# Reading a minibinder interface on an Hpt domain

How should a small helical protein cover a surface that is greasy in one place and charged in the next? This site on an Hpt domain-containing protein from Mesonia offers hydrophobic side chains with acidic residues on one flank, and histidine, lysine and polar amides on the other. Covering hydrophobic groups generally pays, while taking water away from polar ones has a cost.

Target sequence: MKIYDLQQVKEMAGGDDDFVVEIVKAFLEELPPDINLMREAVENNNPELAYSVAHKMKPNLQIFGLELLENIKRLESWSKDRVTRKDILEDVSLIEKKVLLACESLKEDFQVI

Starting binder, 89 residues: MTIEEKARYLYDALVDNRGKDAYKVFADFMKEVRGMNVEEAEEFVDSFIRIVEEEIAKNPELEEYKKYADQIADYGKIRIELMKKKLAQ

Modelled complex:
């Protein structure tokens, strides 16, 4: 099962494979630190930081086709909704798993980093 | 369309379509202007950033679209750096 979908990135690149590679590199550089900050925010019971990092990550999760929209939305609105910390930690774990698997697959497929 | 008009159209696509179709409009411009020179690409990205900032200043509710606008601008900057790299070869 393919963890990511680059169709939107490829359409945006208009056939420029070097541009696709640079977009992938940016994802690989930015998402792991964001994942770490996301976990830190939830573990420290900091919904404002969780909102900030979730808000930042959301476009990348969407354009890379990770199918995490509902999970990231729950995290983004954690401070305002009646979502327990336990449930949010489940969202964090799924986001981490899929993002990190996507990073490994992208490294292998594009032979970067 | 002028570069400024393209940037305005992209901004309108961002707002009207909640970011989703803005990537398609951006891609369509890049596809039509394949090999856009560095000056054109810089003008396009700079104009887009300026328009986003001006419109959010007028209507702060549009701040929710800033994350998508920032990503589009970043992708534009990535394309510019790639163009500069290829010219140096």
């Amino acid at each position: 099962m393919k963890i990511y979908d680059l169709q939107q990135v490829k359409e945006m690149a208009g056939g420029d494979d070097d541009f696709v590679v640079e977009i992938v590199k940016a994802f690989l550089e930015e998402l792991p630190p964001d994942i770490n900050l996301m976990r830190e925010a939830v573990e420290n019971n900091n919904p404002e930081l969780a909102y900030s990092v979730a808000h930042k990550m959301k476009p990348n999760l969407q354009i890379f086709g990770l199918e995490l929209l509902e999970n990231i939305k729950r995290l983004e609105s954690w401070s305002k909704d009646r979502v327990t910390r336990k449930d949010i930690l489940e969202d964090v774990s799924l986001i981490e798993k899929k993002v990190l698997l996507a990073c490994e697959s992208l490294k292998e497929d594009f032979q970067v980093i | 369309m002028t570069i400024e008009e393209k940037a305005r159209y992209l901004y309108d696509a961002l707002v009207d379509n909640r970011g989703k179709d803005a990537y398609k409009v951006f891609a369509d411009f890049m596809k039509e202007v394949r090999g856009m020179n560095v000056e054109e690409a810089e003008e396009f990205v700079d104009s887009f950033i300026r328009i986003v900032e001006e419109e959010i200043a007028k209507n702060p509710e549009l701040e929710e679209y800033k994350k998508y606008a920032d990503q589009i601008a970043d992708y534009g900057k990535i394309r510019i750096e790639l163009m500069k790299k290829k010219l140096a070869q």

Every structure and effect on binding here comes from computation, not experiment. Each round is compared with the baseline, the best design so far. Target residues are always labelled as such, and all others belong to the binder.

## Helix 4 along the target

Round 1 tests I78→S, which is predicted to be highly detrimental to binding. I78, on the binder's helix 4, rests against target F19 and E22. Small, polar serine probably cannot replace that cover, although the variant has no reliable pose in which to check. The baseline keeps I78.

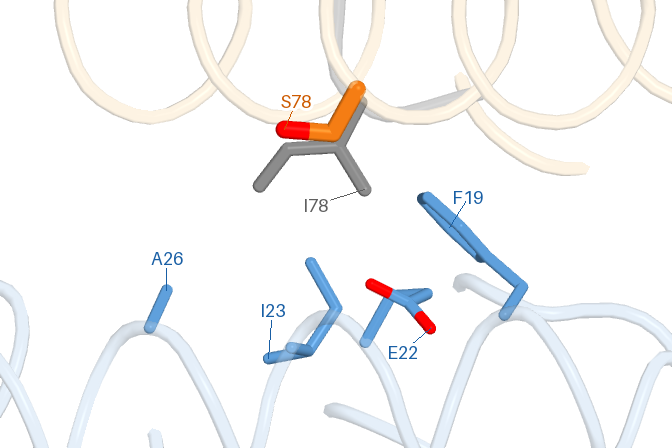
I78→S laid onto the earlier pose near target F19, E22, I23 and A26, with the old side chain gray, the new one orange and target residues blue. These views use one predicted model apiece and draw its polar contacts as dashes; the description keeps to bonds found in a majority of the models.

In round 2, one would expect R79→K + K86→L to bind far more weakly than the baseline. R79 forms a salt bridge with target D16, hydrogen-bonds to the target's A13 backbone and touches target F19, while K86 pairs with target D16 and D18. The variant cannot be placed reliably and is dropped. Losing a positive charge is a plausible cause, but the edits are not separated.

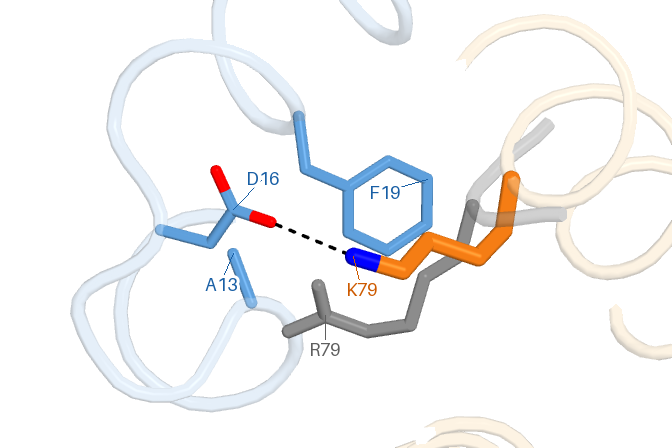
R79→K beside target A13, D16 and F19.

What Q71→M + Y75→L does in round 3 is reduce predicted binding. M71 still meets target P59, and L75 still meets target M12 and I23, though no longer target I63. Neither can make the hydrogen bond that its predecessor offered target N60, which may leave that amide poorly satisfied. Neither edit is kept.

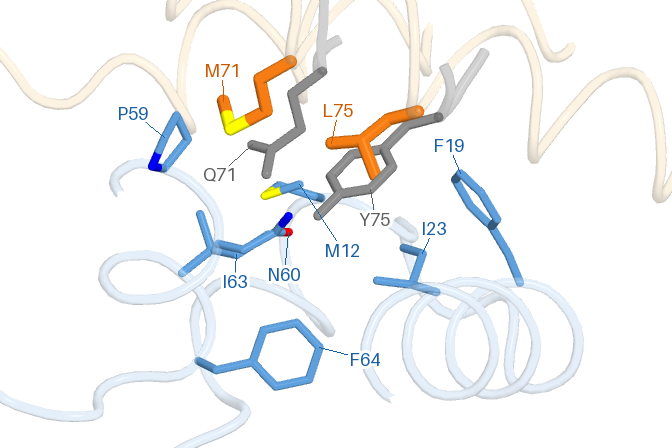
Q71→M + Y75→L among target M12, I23, P59, N60 and I63.

As for K67→P in round 4, the variant is predicted to bind far more tightly. K67 hydrogen-bonds to target H55 but brings its positive charge close to target K58. Proline gives up that bond while staying against target H55 and P59, and relief from repulsion likely outweighs the loss. This becomes the baseline.

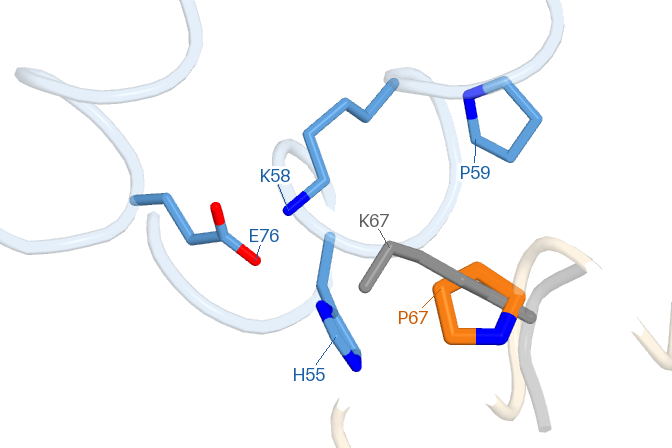
K67→P with target H55, K58, P59 and E76.

If we introduce F26→M + K86→R in round 5, we see tighter modelled binding. On helix 2, M26 retains the contact with target M12 but gives up target I63. R86 preserves the salt bridges to target D16 and D18, and its broad guanidinium group may span them better. Either edit could be responsible, and both carry forward.

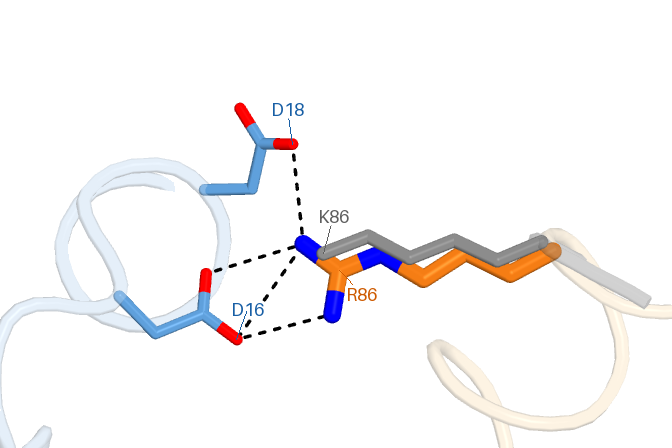
K86→R facing target D16 and D18.

As far as predicted binding goes, round 6's P67→S is about neutral. Serine lies against target H55 and P59 as proline does, adding a hydrogen bond to the target's H55 backbone. This suggests that being compact and uncharged matters more here than having proline's ring. P67 stays.

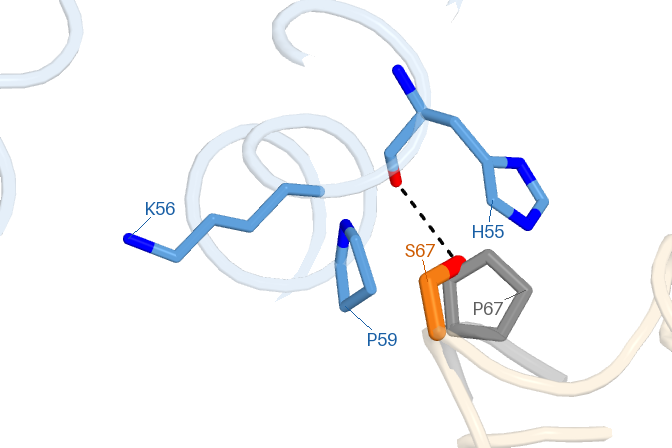
P67→S near target H55, K56 and P59.

In round 7, Q71→W + R86→H is expected to bind more weakly. Tryptophan maintains a hydrogen bond to target N60 and reaches target I63, but Y68 loses its bond to target Q62. Histidine, usually uncharged, replaces the R86 salt bridges with a hydrogen bond to target D18. Added bulk or lost charge could explain the result, and the baseline stands.

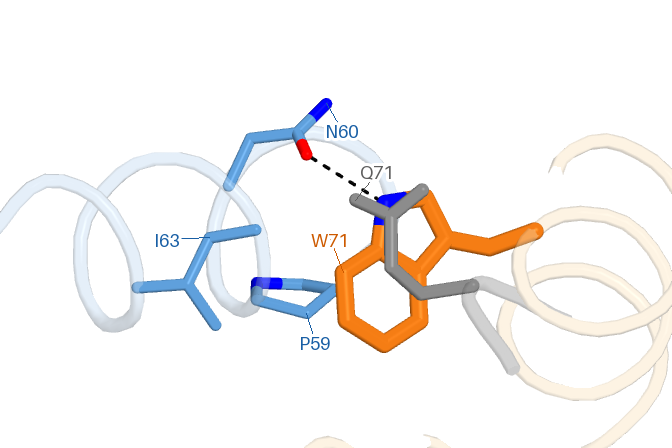
Q71→W beside target P59, N60 and I63.

Round 8 brings E64→L + L82→N, whose computed effect is to reduce binding sharply. Position 64 only grazes target H55 with either side chain. L82 covers target D18 and F19, whereas asparagine meets target E22 instead. Uncovering the aromatic ring seems the likelier cause, though the pairing leaves that unproven. Both edits are discarded.

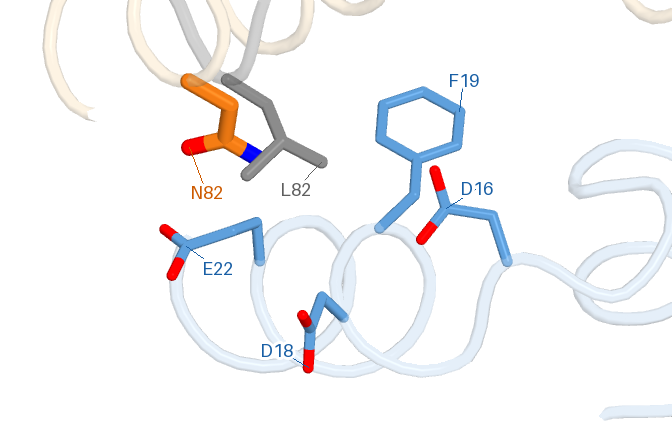
L82→N among target D16, D18, F19 and E22.

With E64→D in round 9, the binder is predicted to hold the target much as the baseline does. The shorter acid carries the same charge and still only brushes target H55, as suits a peripheral position. E64 remains.

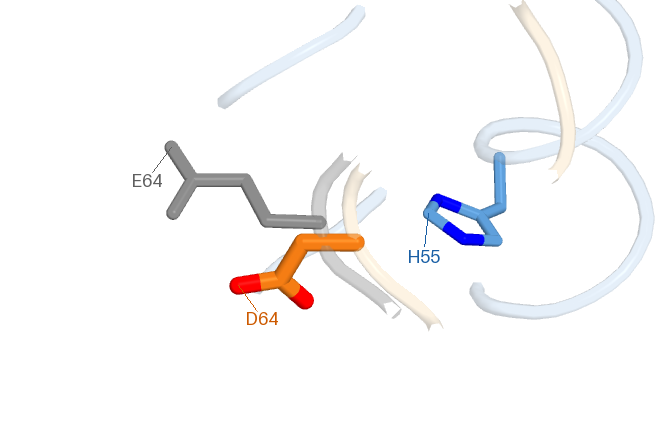
E64→D near target H55.

## The acidic flank and helix 2

If we introduce R79→Y in round 10, modelled binding holds roughly steady. Tyrosine loses the salt bridge to target D16 but still leans on target F19, and nearby Y75 trades its bond to target N60 for contact with target I63. Neither polar link appears indispensable, perhaps because packing compensates. The baseline keeps R79.

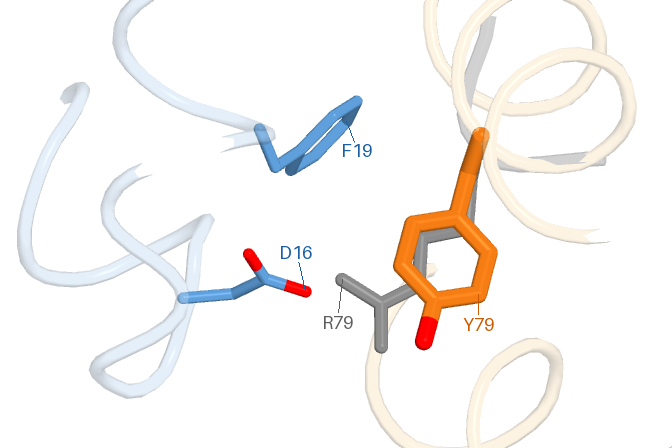
R79→Y with target D16 and F19.

For predicted binding, round 11's M26→A + A27→G + R79→K is beneficial. A26 still reaches target M12, position 27 hardly touches it before or after, and K79 retains arginine's contacts with target D16 and F19. Elsewhere, Y23 gains target E11 and Q71 bonds to the target's P59 backbone, so smaller side chains may let the binder settle differently. No single edit can be credited, and all three enter the baseline.

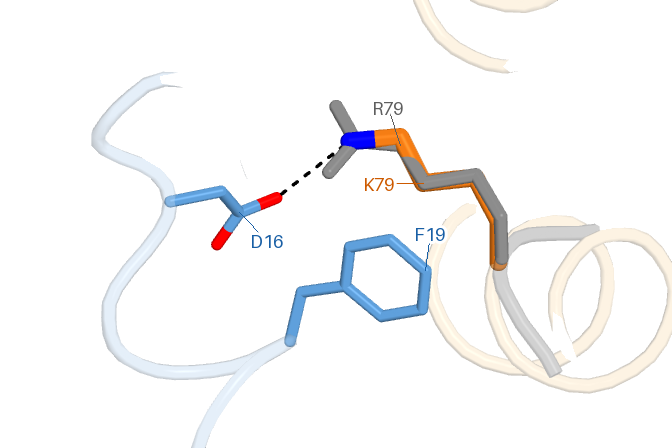
R79→K with target D16 and F19.

## The histidine edge and the hydrophobic centre

In round 12, one would expect P67→Y to bind far more weakly. Tyrosine touches target H55 and K56 but leaves target P59, while the backbone hydrogen bond to target H55 shifts from E63 to E64. The large ring probably cannot sit where proline and serine fit. P67 is retained.

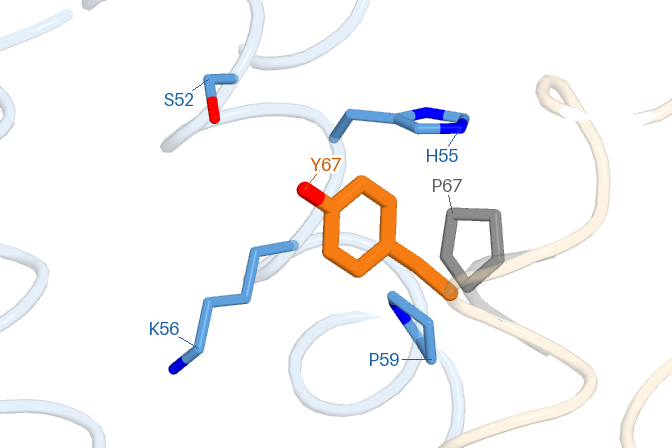
P67→Y among target S52, H55, K56 and P59.

What Y23→L + Y75→F does in round 13 is lower predicted affinity. On helix 2, L23 keeps target Q8 and I63 but loses target E11. F75 adds contact with target F19 and I63, yet lacks the hydroxyl that bonds to target N60. The extra hydrophobic contact apparently fails to offset the combined losses, and the pair is set aside.

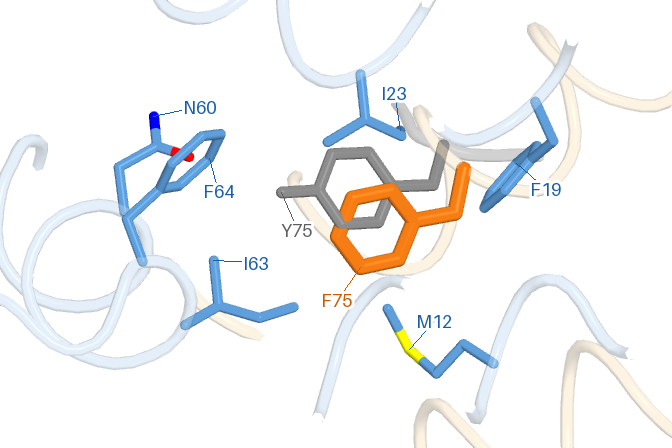
Y75→F among target M12, F19, I23, N60 and I63.

As for M30→W + R34→N + L82→V in round 14, the prediction is looser binding. M30 spans target M12 and F19, while tryptophan meets only the latter. N34 loses arginine's marginal touch on target G14. The shorter V82 keeps target E22 but lets go of target D18 and F19, echoing round 8 without isolating the cause. None is adopted.

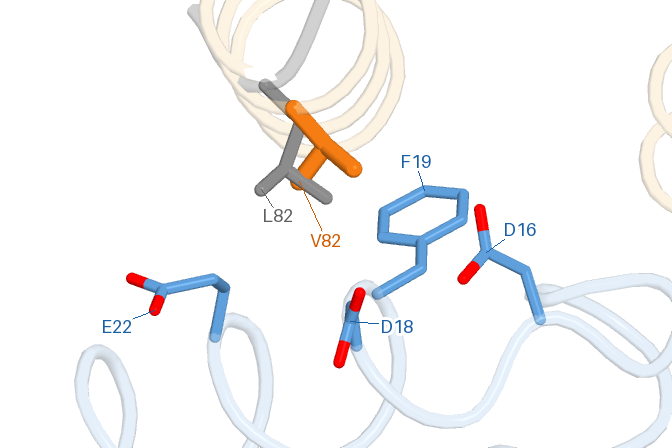
L82→V beside target D16, D18, F19 and E22.

If we introduce Y75→I in round 15, we see looser computed binding. Isoleucine holds on to target M12 and I23 and adds target F19, but cannot hydrogen-bond to target N60. Together with the leucine and phenylalanine variants, this suggests that hydrophobicity alone does not replace tyrosine's shape and polar tip. Y75 stays.

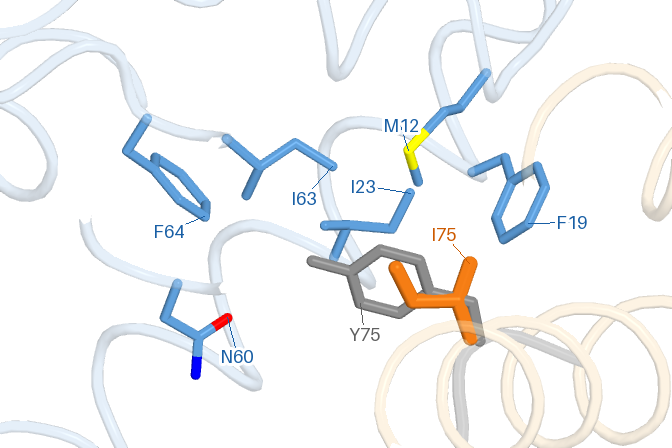
Y75→I among target M12, F19, I23, N60 and I63.

In round 16, M30→L + P67→K is predicted to be highly detrimental. Leucine preserves methionine's contacts with target M12 and F19. Lysine again puts positive charge beside target K58, and Y68 loses its packing against target K58 and Q62. Since round 4 tests the reverse edit alone, K67 is the main suspect. The baseline is unchanged.

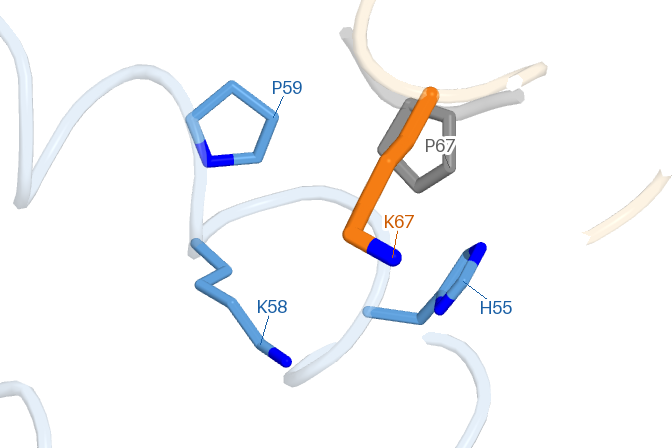
P67→K near target H55, K58 and P59.

## The polar rim and the surface beyond it

Round 17's Y68→R is expected to bind more weakly than the baseline. Y68 lies across target K58, P59 and Q62 and hydrogen-bonds to that glutamine, whereas arginine keeps only target P59. A flat, neutral ring seems to suit this ledge better than a flexible cation. Y68 is kept.

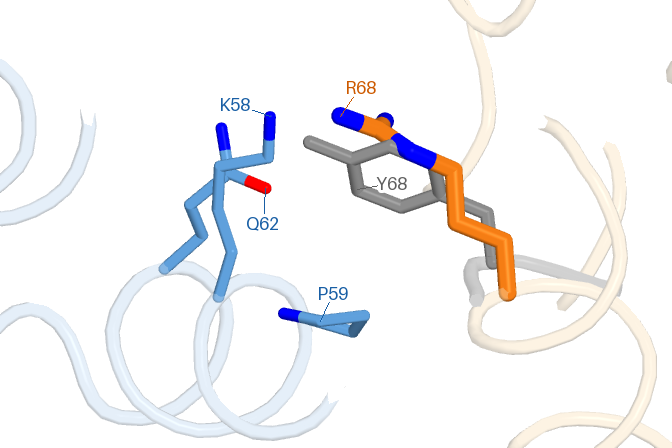
Y68→R beside target K58, P59 and Q62.

What E53→R does in round 18 is leave predicted binding essentially as it was. Position 53 is on helix 3, and neither side chain makes lasting contact with the target, which probably explains why even a charge reversal is tolerated. The edit is not carried forward.

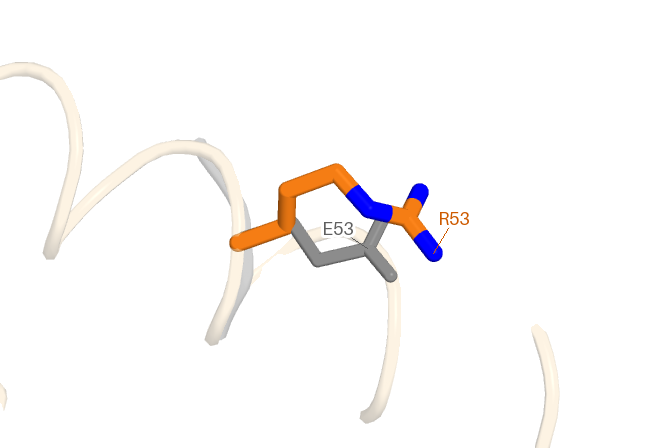
E53→R, with no target residue near enough to draw.

With Y23→F + Y68→L + I78→R in round 19, modelled binding is far looser. F23 exchanges target E11 for target Q62, and L68 abandons tyrosine's contacts, scarcely reaching target P59. R78 leaves target F19 and E22 for target A26 and a salt bridge with target E30, an acid that now also lies near the binder's D74. The new bridge apparently cannot repay these combined costs, and the variant is dropped.

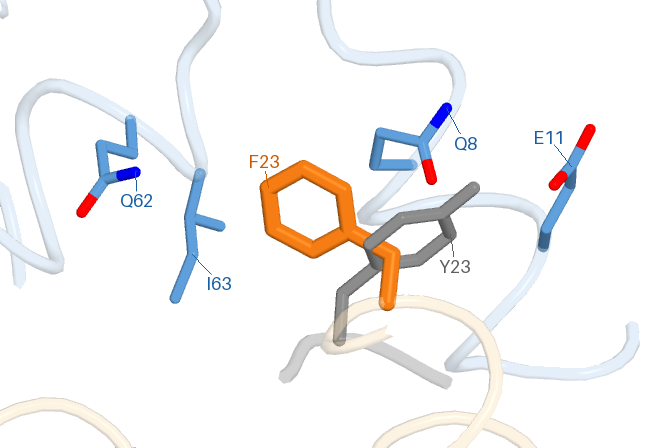
Y23→F among target Q8, E11, Q62 and I63.

## The whole interface

The best design is the baseline from round 11, predicted to bind far better than the start. It differs from the start by F26→A + A27→G + K67→P + R79→K + K86→R.

Final sequence: MTIEEKARYLYDALVDNRGKDAYKVAGDFMKEVRGMNVEEAEEFVDSFIRIVEEEIAKNPELEEYKPYADQIADYGKIKIELMKKRLAQ

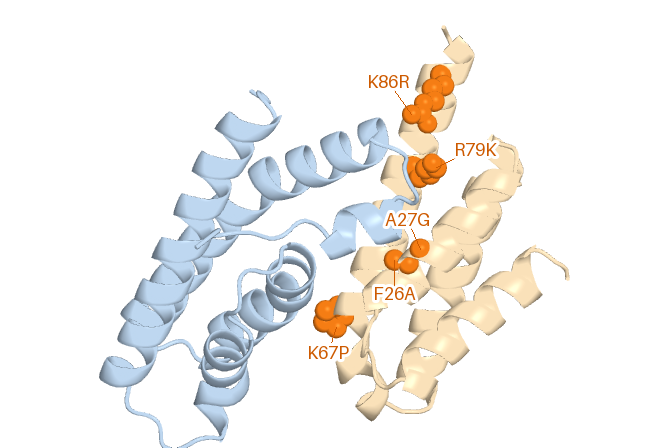
The final complex, with the target pale blue, the binder pale orange and side chains that differ from the start as orange spheres.

The predictions favor an interface carried by helix 4, with Y23, A26 and M30 contributing from helix 2. The clearest preference is for a compact, uncharged residue at position 67, proline or serine, against target H55 and P59. Lysine and bulky tyrosine are best avoided there.

Along the same helix, they favor side chains that both pack and hydrogen-bond: tyrosine at 68 for target Q62, and tyrosine at 75 for target M12, I23 and N60. Hydrophobic I78 and L82 cover target F19, and shorter or polar replacements fare poorly. Q71 also partners target N60, though the evidence for it, as for L82, comes only from combined edits.

At the acidic flank, the favored designs keep a positive charge at 86 for target D16 and D18, again an inference from combined edits. Position 79 is more forgiving, and the single edits at 53 and 64 change little. Overall, the predictions favor covering the hydrophobic centre, giving its polar neighbours partners and keeping positive charge away from target K58.